Designing a minibinder for a putative ATP/GTP-binding protein from Streptomyces

The target is a putative ATP/GTP-binding protein from Streptomyces, possibly a single domain of it: MGWGDPLTLTVASNLNGCLSALGAHEEARRQCEEAVRRSRLALGPDDPRTLRAASNLAIFLRRLDDHQAALAVWEDTLLRYRRVLGEDHPDTLHAKRDLVALLRAMGEDDRAHAVAGEPPAGP

The starting binder is: SEEEKEALAEDFEEYLEEMLEELGEEMLELFEEAMGGKASEEDYRDFRSIAGNILSTAEDEAYEEYRRRMAALD

Co-folded model of the target and the binder:
């Protein structure tokens, strides 16, 4: 009993993100941007599959040192995960960890603490 | 029938486990080949995040097909 090919347009596009480790980060970014665009058209901007594609794009933006673009993508993605799936959903928690990691890499420790739900140190 | 539904559920569970394992292994092999044995801890962390998103999407799409077939038995 065949279940079909698990590689859909979205999955195939996201697989390219792993393959881009060949050192072609800019090409990976372009492929991930196209995957997000196609996923928004096919599934909508709030579908978890679209949001996962956006998260992968943000990883390559960060690896290319485009931290502001990566930040914009992850902030939008976390907002949508919270609205669609709730604060405690595994996908929402994953997106939160990624945003926290980026903020820490940017030296934005107070913002990272706020996103993680941790209060700032001391009175 | 309930027998058909039980058979479909069992077949799907086996398929899903095998599909996700094979996809995960393929992604890891491609990643390691591309990095030439030089992947950093950060590279592996990024790989796991990317691969995890791909596996979750593949699982969602598999469940969509499963639900379609299960509904067809009603």

All structures and effects here are computational predictions, judged at the binding interface rather than measured.

Step 1. The mutation D60F replaces a binder aspartate that forms a salt bridge with the target's R52. The modelled interaction gets much weaker, and the starting design remains the incumbent, the best design so far. The variant cannot be placed on the target with confidence. A phenyl ring offers arginine no countercharge, so the missing salt bridge is a likely cause.

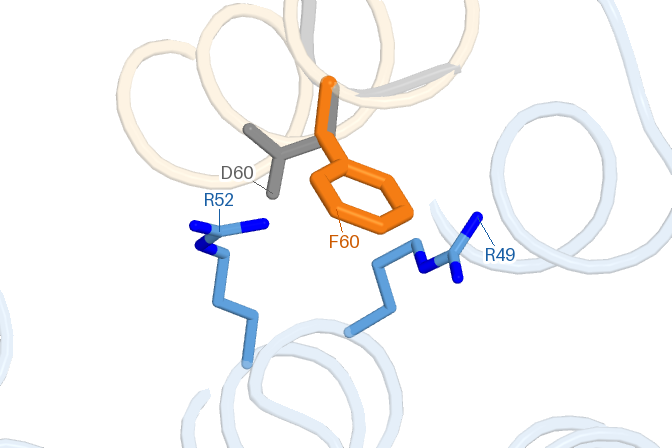
D60F overlaid on the incumbent's pose near the target's R49 and R52, with the old side chain in gray, the new one in orange and target residues in blue. Here and below, any dashes link polar atoms that lie close in one sampled model; some don't hold up in repeat predictions, and the text doesn't count them.

Step 2. The binder's N53 rests against the target's R52 and N56 and hydrogen-bonds to the latter. With N53W, predicted affinity is far lower. The tryptophan reaches further, to target residues S55, Y81, D91, H94 and A95, and its hydrogen bond goes to H94 instead of N56. The extra contact apparently cannot replace the fit of a small amide in this polar spot.

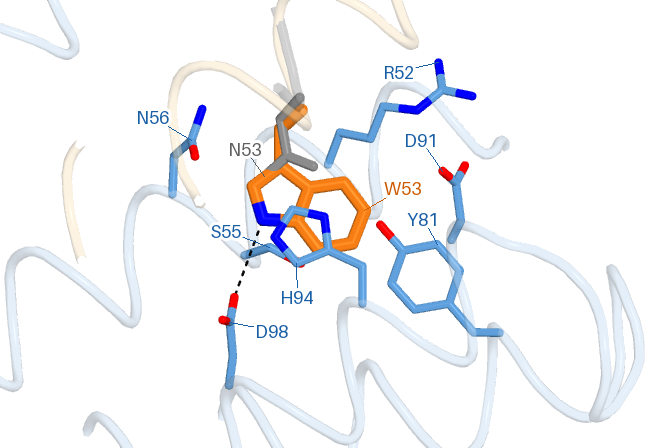
N53W among the target's R52, S55, N56, Y81, D91 and H94.

Step 3. T57Y changes a binder threonine that lies against the target's R49 and hydrogen-bonds to its R52. This variant is predicted to bind more weakly. The tyrosine touches the target's T10 and R49, but the bond to R52 is gone. A hydroxyl close to the backbone seems to suit this site, and tyrosine probably holds its own too far out.

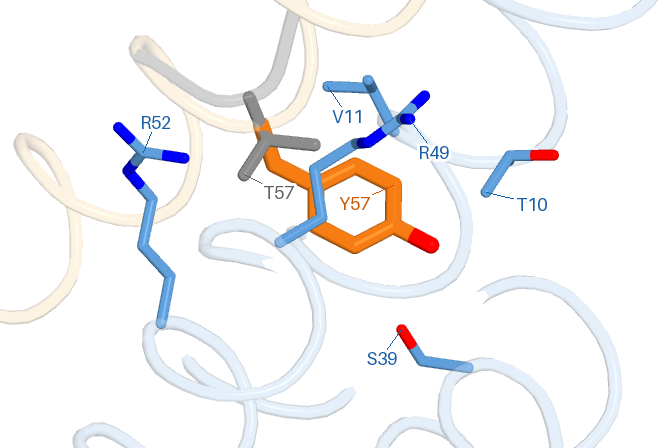
T57Y with the target's T10, R49 and R52.

Step 4. A34L, D43Q, A51S and S56Q go in together. In the incumbent, A34 touches the target's L22, D43 pairs with its R63, S56 leans on its R52, and A51 has no lasting contact. The predicted effect is negative. Binder L34 now meets the target's L19, S51 and Q56 find no new partners, and binder I50 trades the target's F60 for L22. Q43 still touches R63 but cannot form a salt bridge, a plausible cost that is not separable from the other changes.

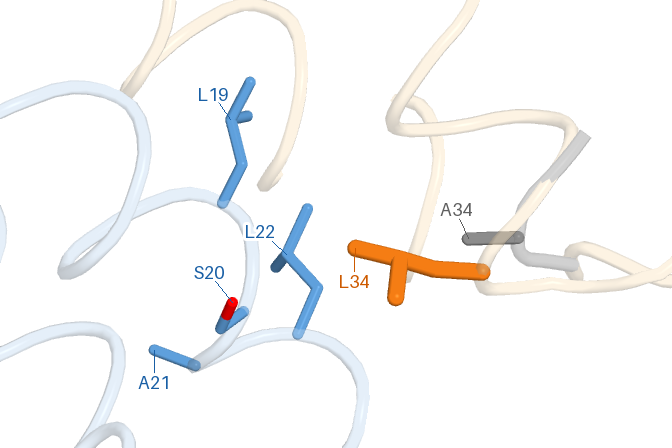
A34L beside the target's L19, S20, A21 and L22.

Step 5. The binder's E61 touches and hydrogen-bonds to the target's T8, and E61F swaps it for an aromatic ring. Predicted affinity is higher, and this design becomes the incumbent. The phenylalanine settles against the target's L7, L43 and R49. Two leucines and the hydrocarbon stem of an arginine make a largely nonpolar surface, and covering it is probably worth more than the lost hydrogen bond.

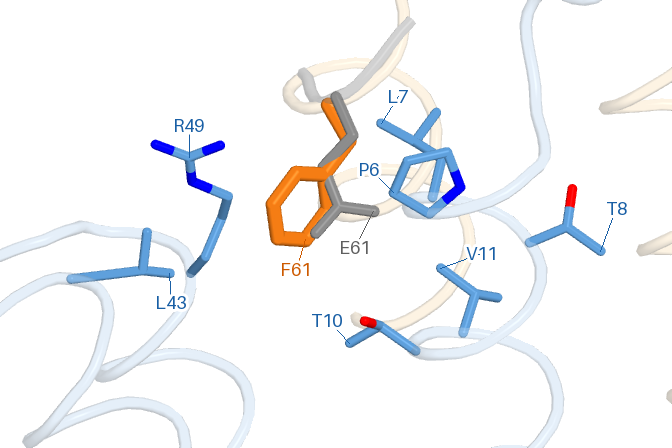
E61F with the target's L7, T8, V11, L43 and R49.

Step 6. With F61 in place, L23T alters a binder leucine that has no steady partner on the target. The modelled interaction is essentially unchanged, so the incumbent stays. Threonine finds no partner either, which suggests that this position contributes little to the interface.

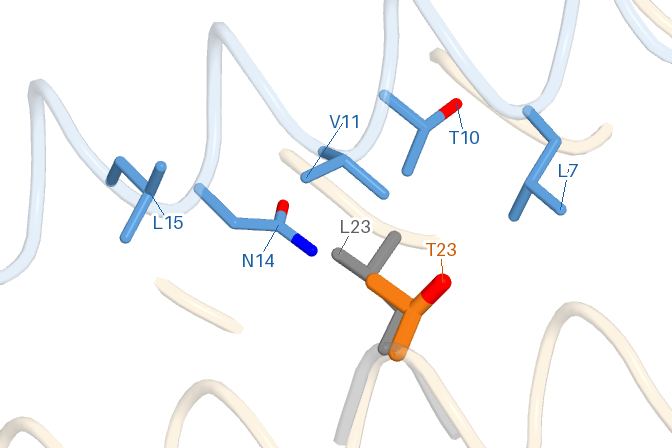
L23T and the target's L7, V11 and L15.

Step 7. D11S shortens a binder residue that touches the target's M1 and hydrogen-bonds to its W3. The mutation is predicted to be tolerated, with no gain to justify keeping it. Serine lets go of M1 but preserves the bond to W3, so neither the charge nor the M1 contact appears important.

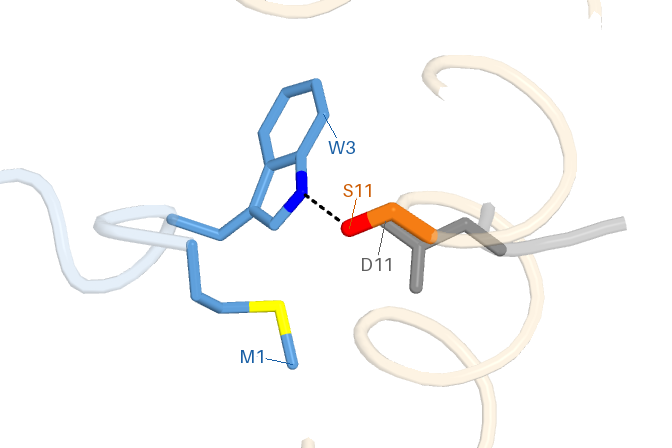
D11S next to the target's M1 and W3.

Step 8. This step combines M35D, S56Y, D60E and Y66F. Beforehand, M35 grazes the target's L22 and R63, S56 rests on R52, D60 touches R49 and pairs with R52, and Y66 lies against W3. The set is predicted to be very damaging. D35 makes no stable contact, while Y56 and F66 keep the old partners. E60 retains the salt bridge, but the longer side chain brings its charge close to the target's D47. That repulsion may contribute, though any of the mutations could share the blame.

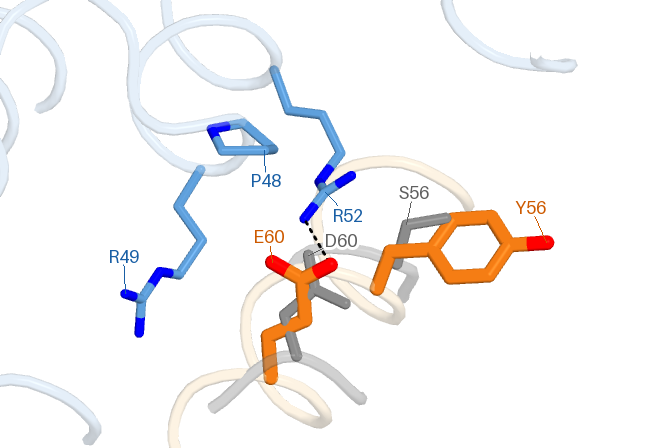
D60E and S56Y near the target's P48, R49 and R52.

Step 9. Next come M27Q, D43E, D46E and N53L. On the target, M27 contacts L19, D43 pairs with R63, D46 touches I59 and pairs with both R62 and R63, and N53 sits by R52 and hydrogen-bonds to N56. Predicted affinity falls sharply. No reliable pose emerges, so the cause is uncertain. Both acids keep their charge but gain length, glutamine puts a polar group where methionine met a leucine, and leucine cannot make the asparagine's hydrogen bond.

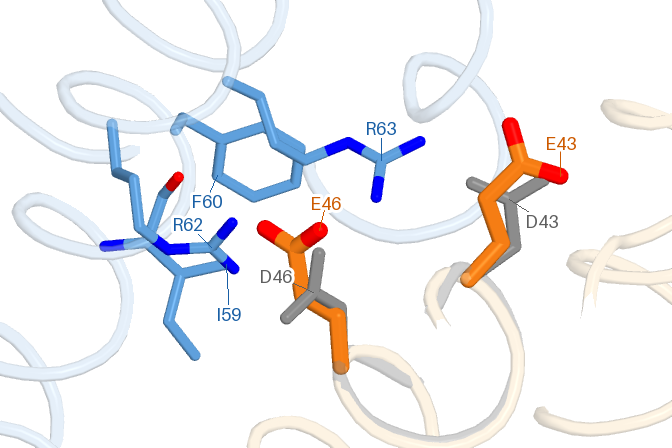
D46E and D43E, overlaid on the incumbent's pose, with the target's I59, F60, R62 and R63.

Step 10. L30P, M35A, D46R and Y66T are tried as a group. L30 only brushes the target's N16, as M35 does its L22 and R63, while D46 sits by I59 and bridges R62 and R63, and Y66 contacts W3. The modelled interaction gets much weaker. With no dependable structure of the complex, general chemistry offers two main suspects: proline may disrupt the binder's first helix, and R46 would face two target arginines with a positive charge of its own.

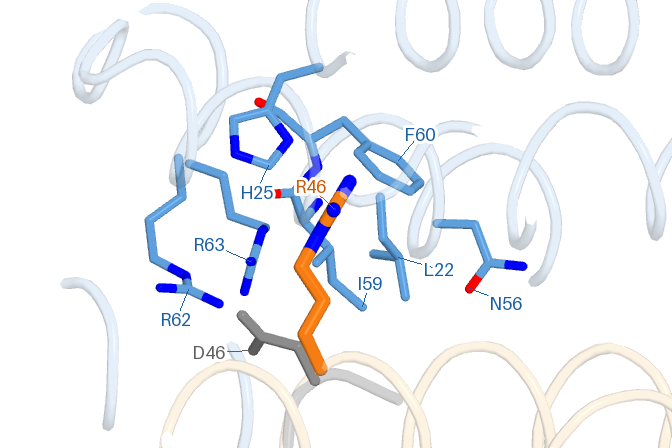
D46R, overlaid on the incumbent's pose, with the target's I59, R62 and R63.

Step 11. D60Y returns to the binder aspartate that touches the target's R49 and forms a salt bridge with its R52. The variant is predicted to bind far more weakly. As with phenylalanine, its placement on the target is uncertain. A ring seems a poor substitute for a compact acid here, even when it carries a hydroxyl.

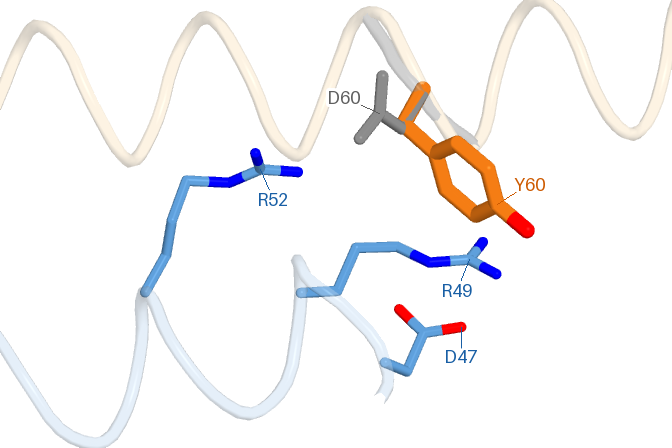
D60Y, overlaid on the incumbent's pose, with the target's D47, R49 and R52.

Step 12. The binder's F12 lies against the target's W3, and F12N makes it small and polar. The modelled interaction gets weaker. Asparagine has no lasting contact, and the neighborhood rearranges: binder L8, D11 and E65 lose their interactions with W3, while binder M19 and A58 begin to touch it. The phenylalanine probably helps seat that tryptophan among the surrounding side chains.

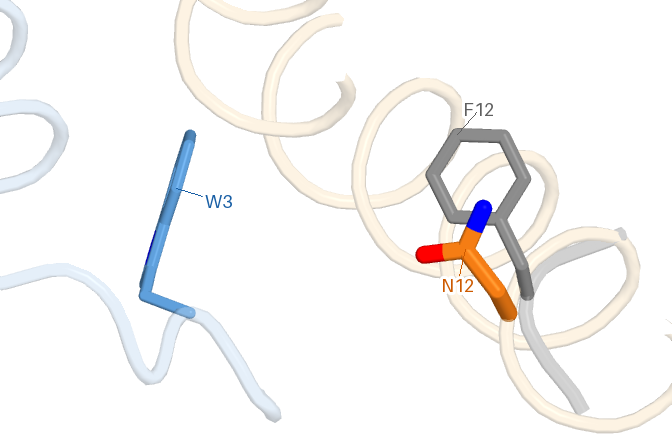
F12N and the target's W3.

Step 13. A58G removes the methyl group from a binder residue with no consistent target contact. Predicted affinity stays about level, and the incumbent is retained. Glycine only skims the target's L7 and V11, while binder N53 loses its packing against the target's N56. These shifts appear to matter little overall.

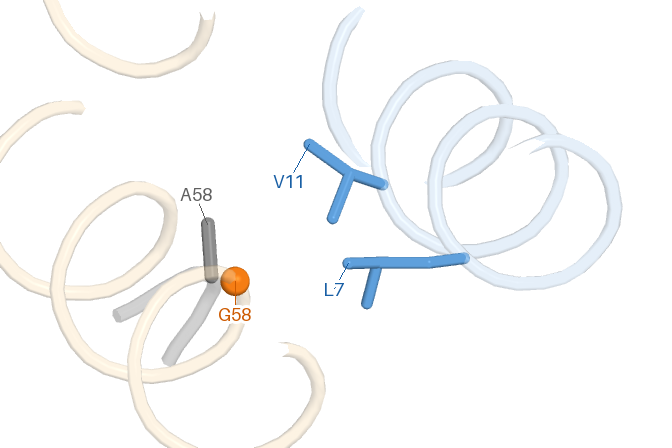
A58G near the target's L7 and V11.

Step 14. L23Y puts a larger side chain at binder position 23, where leucine makes no steady contact. The predicted effect is neutral, so the mutation is not kept. Tyrosine hydrogen-bonds to the target's D5 and rests on its L7, but binder F61 loses its own contact with L7. The gain and the loss may simply cancel.

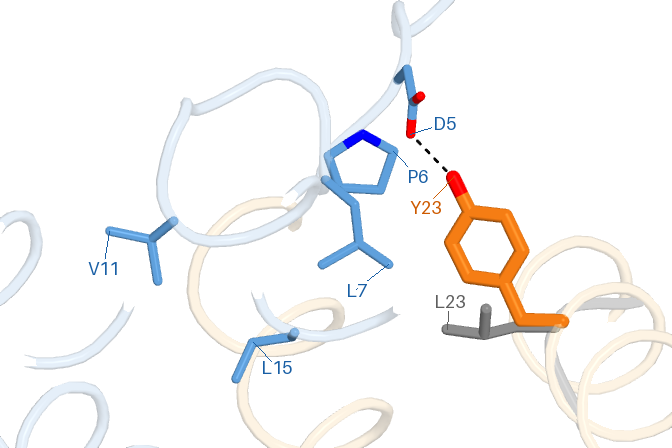
L23Y with the target's D5, P6, L7 and V11.

Step 15. N53D keeps the shape of the binder asparagine that touches the target's R52 and hydrogen-bonds to its N56, but turns the amide into an acid. This is predicted to be severely damaging. The complex can no longer be modelled confidently. Aspartate adds a charge and cannot donate a hydrogen bond, so together with the tryptophan result it suggests that the site needs both the size and the neutral amide of asparagine.

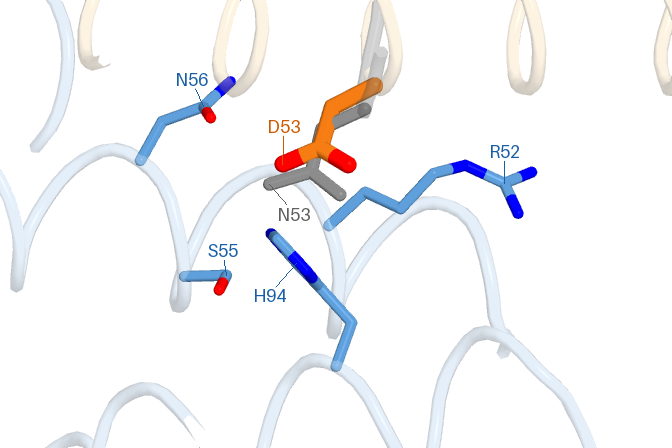
N53D with the target's R52, S55, N56 and H94.

Step 16. D11M, F12W, N53D and I54H arrive together. The original D11 contacts the target's M1 and W3, F12 also lies on W3, N53 meets R52 and N56, and I54 rests on L15. Predicted affinity is much lower. There is again no trustworthy pose. N53D had a similar effect alone and could account for this, which leaves little to learn about the other mutations.

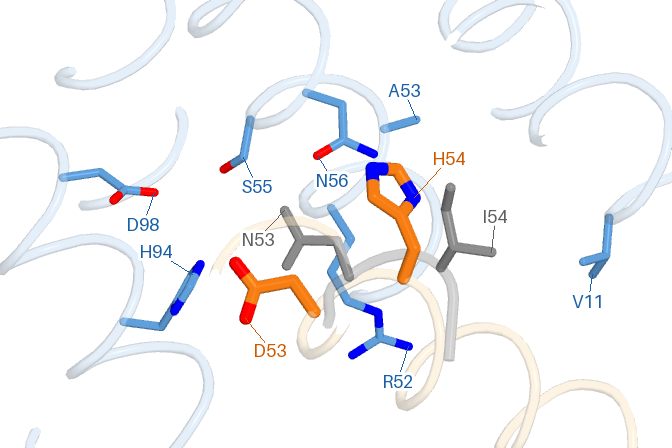
I54H and N53D, overlaid on the incumbent's pose, with the target's V11, R52, S55 and N56.

Step 17. D46L changes only the binder aspartate that touches the target's I59 and pairs with its R62 and R63. The predicted effect is strongly negative. Leucine still touches R63, but its site has no salt bridges left. Binder E42 also loses its pairing with R62, and binder T57 its hydrogen bond to R52. The aspartate's charge probably anchors this stretch of the second helix.

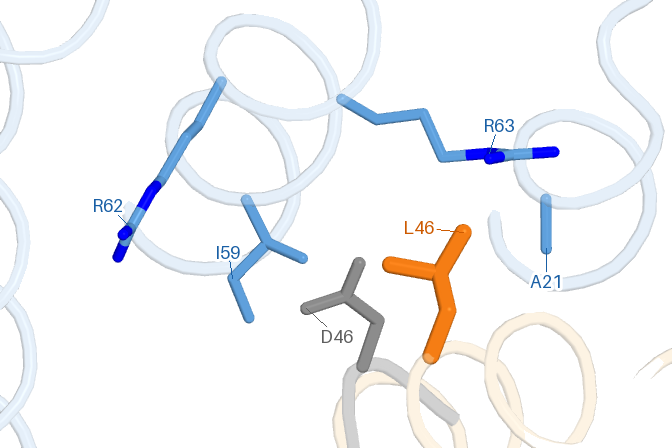
D46L facing the target's I59, R62 and R63.

Step 18. E32L, S49R, I50V and T57S are made at once. Binder E32 has no regular partner, and S49 hydrogen-bonds to the target's H94 and D98. I50 sits among the target's L19, N56, I59 and F60, while T57 touches its R49 and hydrogen-bonds to its R52. The combination is predicted to bind more tightly and becomes the incumbent. The binder's new R49 lies against H94 and forms a salt bridge with D98. V50 and S57 keep their predecessors' contacts, and L32 stays off the interface. The added charge pair is an appealing explanation, but no variant tests it alone.

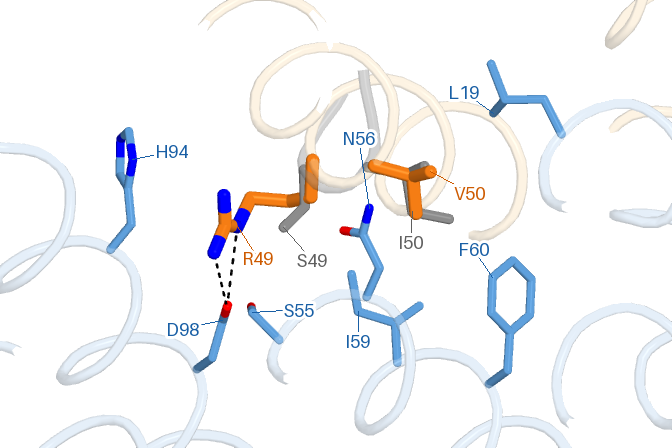
I50V and S49R with the target's L19, N56, I59, F60, H94 and D98.

Step 19. A34L, E42D, R49L and S57K are applied to this new incumbent. A34 lightly touches the target's L19, S20 and G23, and E42 rests on its R63. Binder R49 engages H94 and D98, while S57 contacts the target's R49 and R52. The modelled interaction gets far weaker. No convincing pose is found. Leucine at binder position 49 cannot pair with D98, and lysine at 57 would bring a positive charge close to two target arginines, so either may contribute.

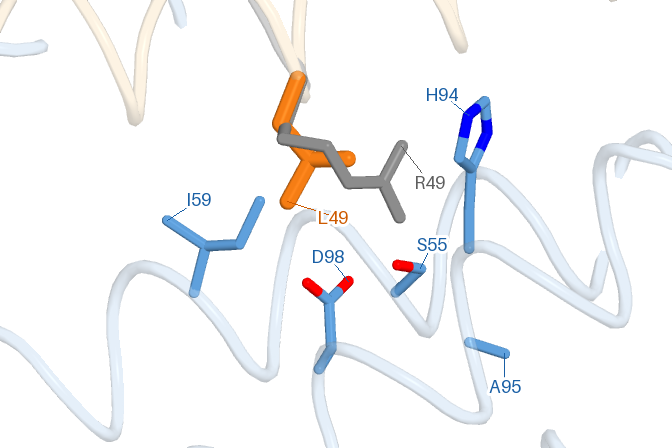
R49L, overlaid on the incumbent's pose, with the target's H94, A95 and D98.

The best design overall is the one from step 18, carrying E32L, S49R, I50V, T57S and E61F. It has a confidently modelled interface and is predicted to bind much more tightly than the starting design.

Its sequence is: SEEEKEALAEDFEEYLEEMLEELGEEMLELFLEAMGGKASEEDYRDFRRVAGNILSSAEDFAYEEYRRRMAALD

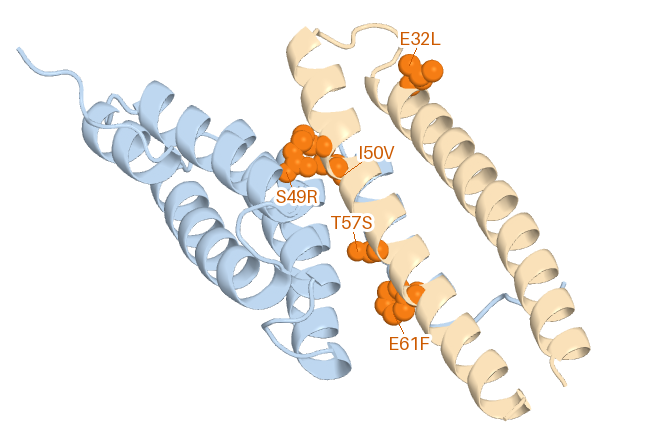
The whole final complex, with the target in pale blue, the binder in pale orange and the side chains that differ from the start as orange spheres.

The predictions favor a binder whose second helix answers the target's arginines with well-placed acids. Aspartate at binder position 46 pairs with R62 and R63, and aspartate at 60 pairs with R52, supported by binder D43 at the target's R63 and binder E64 at its R49. Between them, the models prefer asparagine at 53 for the target's N56 and a small hydroxyl, serine or threonine, at 57 for its R52. Arginine at binder position 49 complements the target's D98, although its individual benefit is unproven.

Nonpolar surfaces on the target call for nonpolar partners. The predictions favor phenylalanine at binder position 61 against the target's L7, V11 and L43, and phenylalanine at 12 against its W3, which binder L8, Y15 and Y66 also surround. Valine or isoleucine at 50 fits beside the target's L19, I59 and F60, while binder positions 11, 23 and 58 accept the changes tried singly. The models argue against removing the charge at 46, placing rings at 53, 57 or 60, making 53 acidic, or putting a small polar residue at 12.